# Mutating a nanobody against a DUF4440 domain-containing protein

The target was a DUF4440 domain-containing protein from Alphaproteobacteria, possibly one domain of the full protein, and the binder was a nanobody (VHH). All structures and outcomes here are unverified predictions from a structural model, not measurements.

Target sequence: MMDDGKVWSGEKRFWLEGSEAFDALMDDECLMVFPGMGVMPAMETRDALRHAPRWSSVDFADCKIARPDADTLVLAYKAEGHRDGDTPYRAYCSSTYRCHDHRWKLVQHQQTPLR

Starting nanobody: QVQLVESGGGLVQAGGSLRLSCAASESISSFYAIGWFRQAPGPEREFVATINLKDGSTYYRNSVKGRFTISRDNAKNTVYLQMNNMKPEDTAVYYCAAGRRGVGFSEFDYDYWGQGTQVTVSS

Backbone model:
Amino acid sequence: MMDDGKVWSGEKRFWLEGSEAFDALMDDECLMVFPGMGVMPAMETRDALRHAPRWSSVDFADCKIARPDADTLVLAYKAEGHRDGDTPYRAYCSSTYRCHDHRWKLVQHQQTPLR
Amino acid sequence: QVQLVESGGGLVQAGGSLRLSCAASESISSFYAIGWFRQAPGPEREFVATINLKDGSTYYRNSVKGRFTISRDNAKNTVYLQMNNMKPEDTAVYYCAAGRRGVGFSEFDYDYWGQGTQVTVSS
Repeated sequence: MMDDGKVWSGEKRFWLEGSEAFDALMDDECLMVFPGMGVMPAMETRDALRHAPRWSSVDFADCKIARPDADTLVLAYKAEGHRDGDTPYRAYCSSTYRCHDHRWKLVQHQQTPLR
Repeated sequence: QVQLVESGGGLVQAGGSLRLSCAASESISSFYAIGWFRQAPGPEREFVATINLKDGSTYYRNSVKGRFTISRDNAKNTVYLQMNNMKPEDTAVYYCAAGRRGVGFSEFDYDYWGQGTQVTVSS
């Protein structure tokens, strides 16, 4: 069973590191959902997200983990992302990870911004 | 400082075409991405299309893929959105947006915004 601290550290990598995190931790068929984004092909979404603006720091709050079975993790949390000189970005988020061949990969992520 | 000006909006019959232009006050090569968002009556701005100005890659909302094409003209500091086979659900105010830090699908990934141009598709 993956340690909770390692789960949350891995999640933060997506916010802070970009392409190295996506290459290491994201499933090829991962589905991403953002407000206003619509449904996009996974490969096209993945390529664009590799180049997405990264955050200087991120704080997580209201963190919960659900473990529906041995090979599934579901995360829910509030994120606050910071960039130099910008108003903080706040969102409620969810992520789903699946374990295959002893490797945990992100298969779903959603952000709902707080206005 | 940075100004983005949209033009080319208007009224079009369903099945018709429009071309939107986004003129930037500085070289578009100074941005990482320029994209288009739209807002129908209601609170949400939705992503339409964006172009990565570093490598030319383009990205589209699935519902417009194959109908809309984003392109650029570096010499004119302009990004275009060619909208073909238009549908009533494409009716919205269209906004041009630019960012310097990457490419994104969220309005929160873009730093500069135009004032918008109305597009209305009649049935």

Residues are numbered sequentially along each chain, not by an antibody scheme.

In the starting design, the nanobody's CDR3 reached from the target's M37 and M40, across the helix bearing T45, A48 and H51, to P53, R83, D86 and Y89. CDR1 and CDR2 met the same helix. Framework residues E44, F47 and R61 hydrogen-bonded to the backbone of target G36, and framework K65 formed a salt bridge with the target's own E44.

Each candidate carried one mutation and was compared with the current lead, the best design up to that point. Mutated positions always belong to the nanobody.

## 1. R101P

R101, in CDR3, lay against target P53 and the like-charged R83, and formed a salt bridge with D86. With proline there, the candidate ranked far worse and could not be placed reliably on the target. Proline removes the charge and the long side chain and also constrains the backbone, so any of these changes may have mattered.

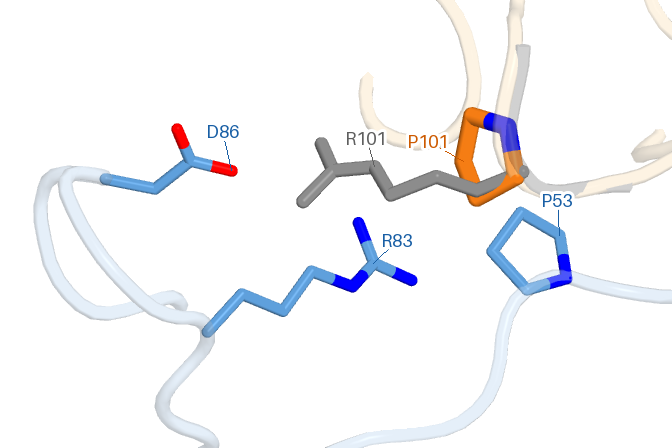
R101P overlaid on the earlier pose near P53, R83 and D86, with the old side chain gray, the new one orange and target residues blue. Each close-up shows one of several predicted models, with close polar atoms joined by dashes; only those that persist from model to model count as bonds in the text.

## 2. Y59R

Y59, in CDR2, rested on target E44, D47 and A48 and hydrogen-bonded to D47. Arginine was predicted to destabilize the complex severely, leaving the binding mode uncertain. A positive charge might seem suited to two acidic neighbours, but it apparently could not replace a rigid ring lying against the helix.

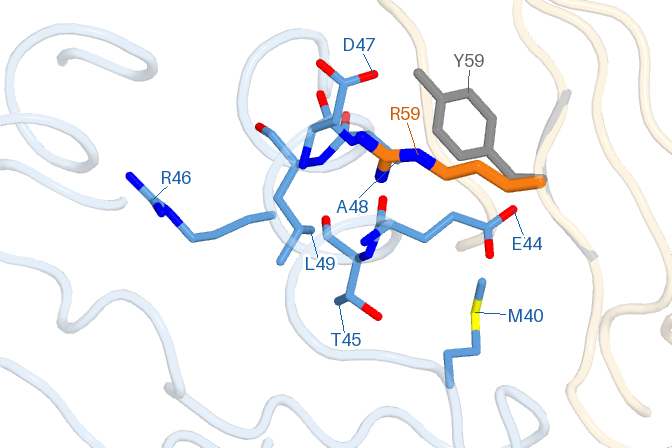
Y59R overlaid on the earlier pose, with target residues including E44, D47 and A48.

## 3. F108L

The CDR3 residue F108 touched target Y89, while its backbone hydrogen-bonded to R83. Predicted affinity decreased sharply with leucine, and no dependable pose emerged. Leucine is also hydrophobic, but it probably lacked the reach and flat face that suited the neighbouring tyrosine.

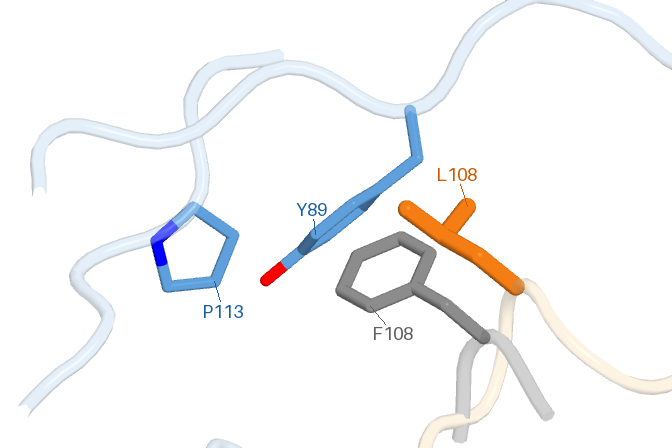
F108L beside target Y89 and P113.

## 4. Y32S

In CDR1, Y32 leaned against target H51. The serine candidate ranked far worse, with no clear placement on the target. Serine keeps a hydroxyl but discards the ring, which suggests that the ring supplied the useful contact with the histidine.

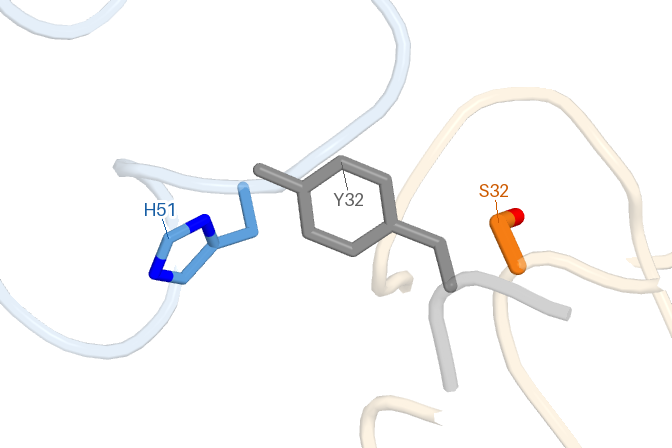
Y32S beside target H51.

## 5. F108G

This candidate removed the side chain of F108, the neighbour of target Y89 whose backbone bonded to R83. The mutation was predicted to destabilize the complex greatly, and the pose was unresolved. Glycine can still make backbone hydrogen bonds, so the likelier problems were the missing ring, as with leucine, and a more flexible loop.

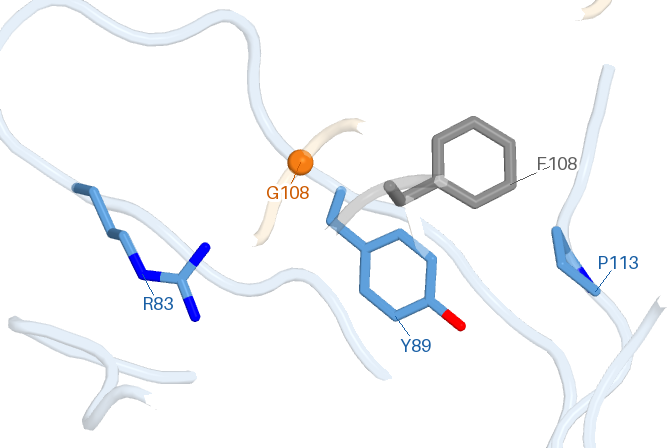
F108G with target R83, Y89 and P113.

## 6. D109S

D109, in CDR3, touched target P53 and formed a salt bridge with R83. Serine brought a large decrease in predicted affinity and no trustworthy pose. The aspartate may have offset the repulsion between nanobody R101 and target R83, which a smaller, neutral residue could not do.

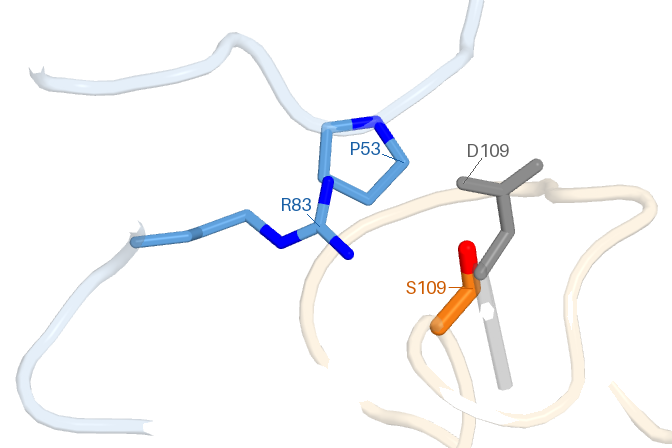
D109S near target P53 and R83.

## 7. V103I

V103, in CDR3, contacted target H51 and made backbone-to-backbone hydrogen bonds with H51 and A52. Isoleucine was predicted to stabilize the complex, and this candidate became the current lead. I103 kept the contact and the backbone bond with H51, although the bond to A52 disappeared. The contacts alone do not explain the gain. Possibly the extra carbon filled space better while preserving valine's branched shape.

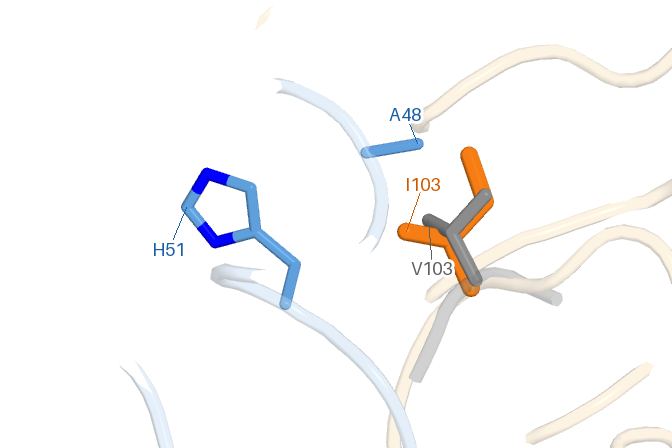
V103I near target A48 and H51.

## 8. F105M

F105, also in CDR3, nestled among target M37, M40, T45 and A48. With methionine, the candidate ranked far worse than the new lead, and its position on the target was uncertain. This largely nonpolar patch probably favored a broad, rigid ring over a slender, flexible chain.

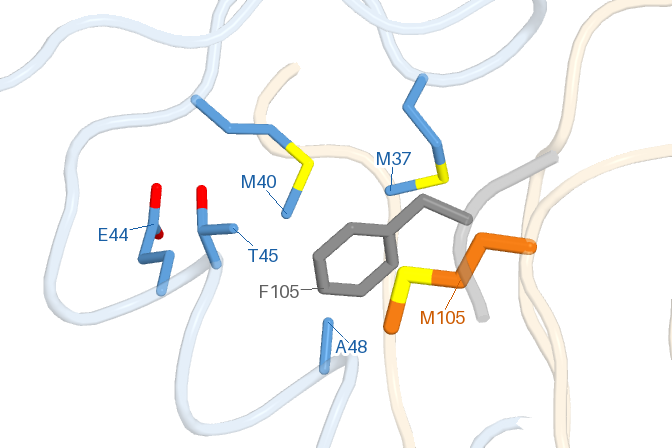
F105M among target M37, M40, E44, T45 and A48.

## 9. Y59K

In the current lead, Y59 hydrogen-bonded to target D47 and touched A48. Predicted affinity decreased steeply with lysine, and the model settled on no reliable arrangement. As with arginine, charge complementarity seemed a poor substitute for the tyrosine's shape and hydroxyl.

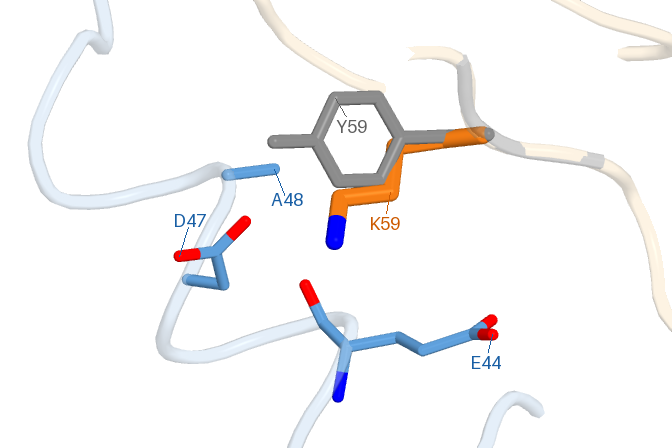
Y59K overlaid on the earlier pose near target E44, D47 and A48.

## 10. F105S

Serine replaced the F105 ring that lay among target M37, M40, T45 and A48. A large destabilization was predicted, without a well-defined pose. A small polar side chain would leave the patch uncovered. Together with the methionine result, this suggested a need for both bulk and a particular shape.

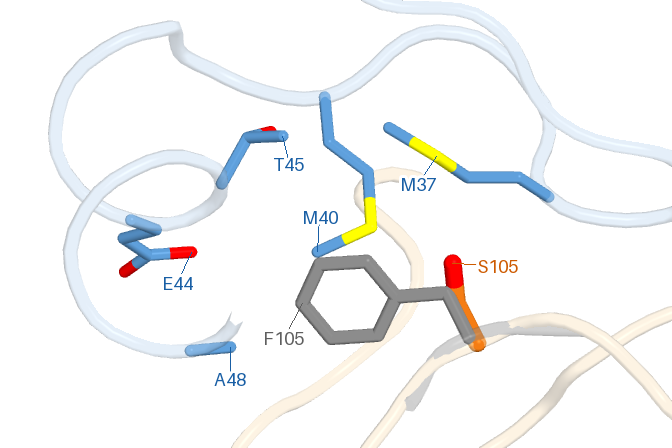
F105S overlaid on the earlier pose among target M37, M40, E44, T45 and A48.

## 11. Y32F

In the current lead, Y32 both touched target H51 and hydrogen-bonded to it. Predicted affinity increased with phenylalanine, and this candidate, which also carried V103I, took over as the lead. F32 stayed against H51 without the hydrogen bond. In agreement with the serine result, the ring appeared to matter more than the hydroxyl, whose bond may not have repaid the cost of shedding water.

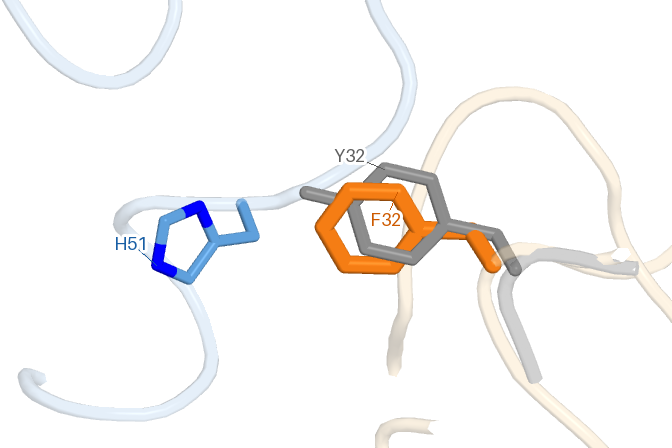
Y32F beside target H51.

## 12. F32L

The newly installed F32, resting on target H51, was changed to leucine. This candidate ranked far worse and could not be docked with confidence. Since tyrosine and phenylalanine were accommodated while serine and leucine were not, the histidine seemed to favor an aromatic partner over hydrophobicity alone.

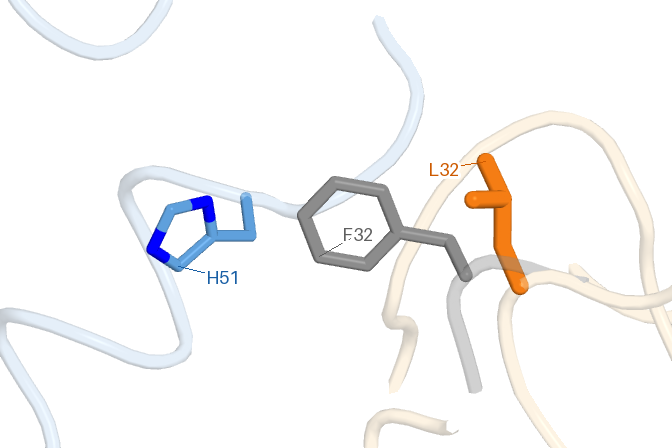
F32L beside target H51.

## 13. N52Q

N52, in CDR2, only grazed target H51. Lengthening it to glutamine was predicted to destabilize the complex strongly. Q52 touched target A48 and hydrogen-bonded to its backbone, but the nanobody shifted. Its F32 gained contact with target A52 and P53, and its F47 with G36. Meanwhile, framework E44 and F47 lost their hydrogen bonds to the G36 backbone, and F47 left target M40. The new contacts probably did not make up for the weakened framework anchoring.

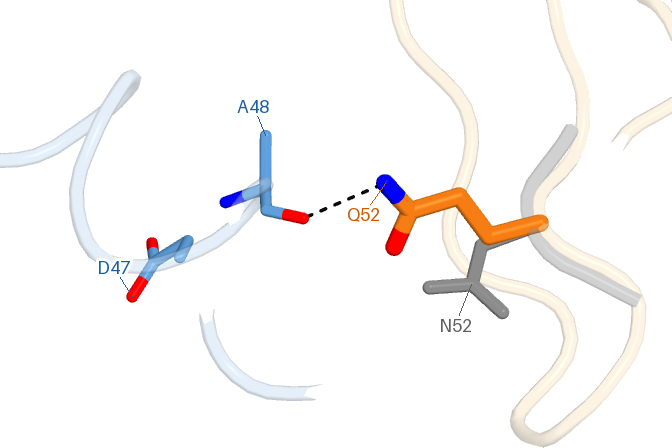
N52Q near target D47 and A48, with the earlier nanobody overlaid on the new pose.

## 14. Y59H

Y59 lay against target D47 and A48, still hydrogen-bonded to D47. Histidine produced a large decrease in predicted affinity, and the pose was ill-defined. Although aromatic and able to hydrogen-bond, histidine is shorter and more polar than tyrosine. It may have been unable to cover A48 and reach D47 at once.

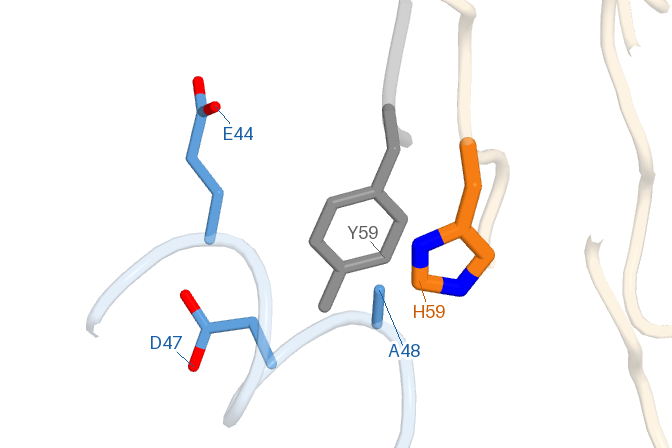
Y59H near target E44, D47 and A48.

## 15. S106G

S106, in CDR3, made only marginal contact with target F34 and P35. The glycine candidate ranked far worse, with no convincing placement. Such light contact does not explain so large an effect. Glycine may have loosened the loop that positions nanobody F105 and F108.

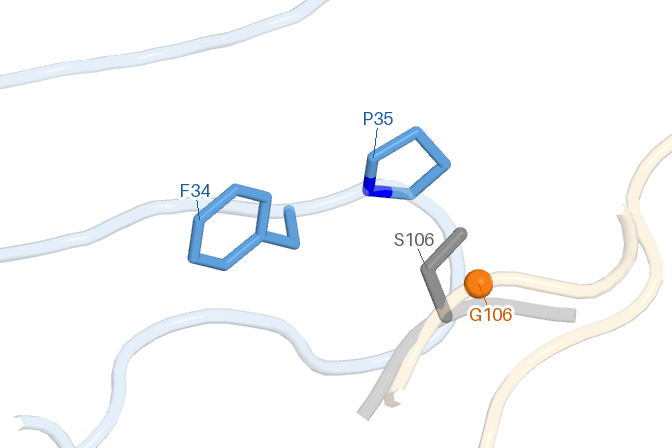
S106G near target F34 and P35.

## 16. I103F

I103 sat against target H51, with a hydrogen bond between their backbones. Phenylalanine was predicted to destabilize the complex substantially, and no reliable binding mode remained. Given the gain from valine to isoleucine, the site seemed to accept a little extra bulk, whereas a ring probably crowded it or disturbed the backbone pairing.

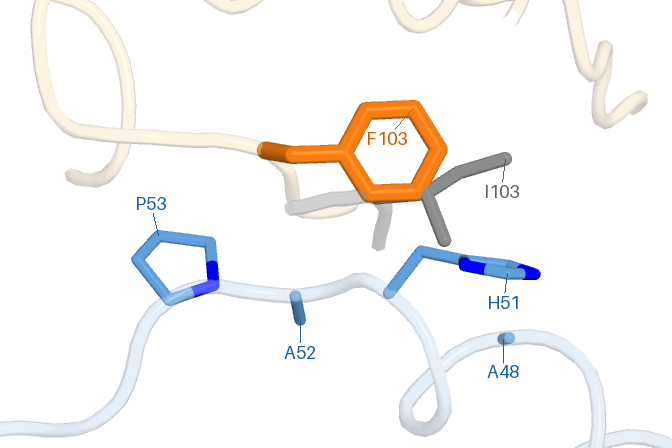
I103F near target A48, H51, A52 and P53.

## The final design and what the target favors

The best design was candidate 11, carrying V103I and Y32F. It ranked far better than the start, although its predicted interface was only moderately confident.

Final nanobody: QVQLVESGGGLVQAGGSLRLSCAASESISSFFAIGWFRQAPGPEREFVATINLKDGSTYYRNSVKGRFTISRDNAKNTVYLQMNNMKPEDTAVYYCAAGRRGIGFSEFDYDYWGQGTQVTVSS

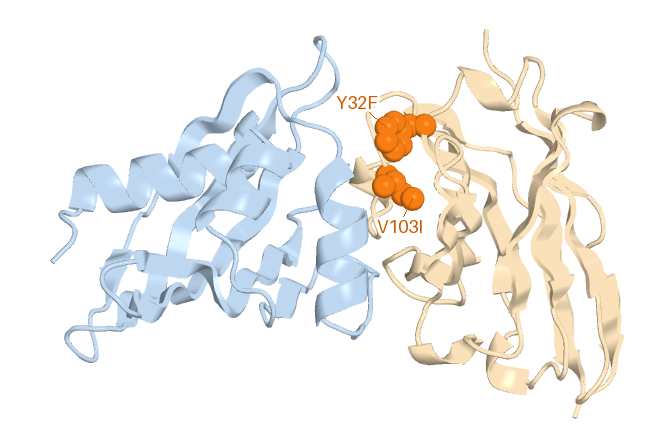
The final complex, with the target pale blue, the nanobody pale orange and the mutated side chains as orange spheres.

Both retained mutations adjoined target H51. There the predictions favor an aromatic ring at nanobody position 32, preferably phenylalanine, and a branched aliphatic residue at 103, preferably isoleucine.

They also favor keeping the rest of the aromatic set: F105 against target M37, M40, T45 and A48; F108 against P35, Y89 and P113; and Y59 against D47 and A48. Nanobody R101 and D109, beside target P53, appear worth retaining, although their starting salt bridges were absent from the final model, so charge pairing may not be the reason. The framework's hydrogen bonds to the target backbone at G36 and M37, and its K65 salt bridge to target E44, completed the interface but were not tested directly.

The predictions argue against replacing these rings with small or aliphatic residues, putting arginine, lysine or histidine at 59, or placing phenylalanine at 103. They likewise disfavor proline at 101, glycine at 106 and glutamine at 52. Overall, they favor preserved aromatic contacts and loop shape, with small nonpolar refinements around target H51.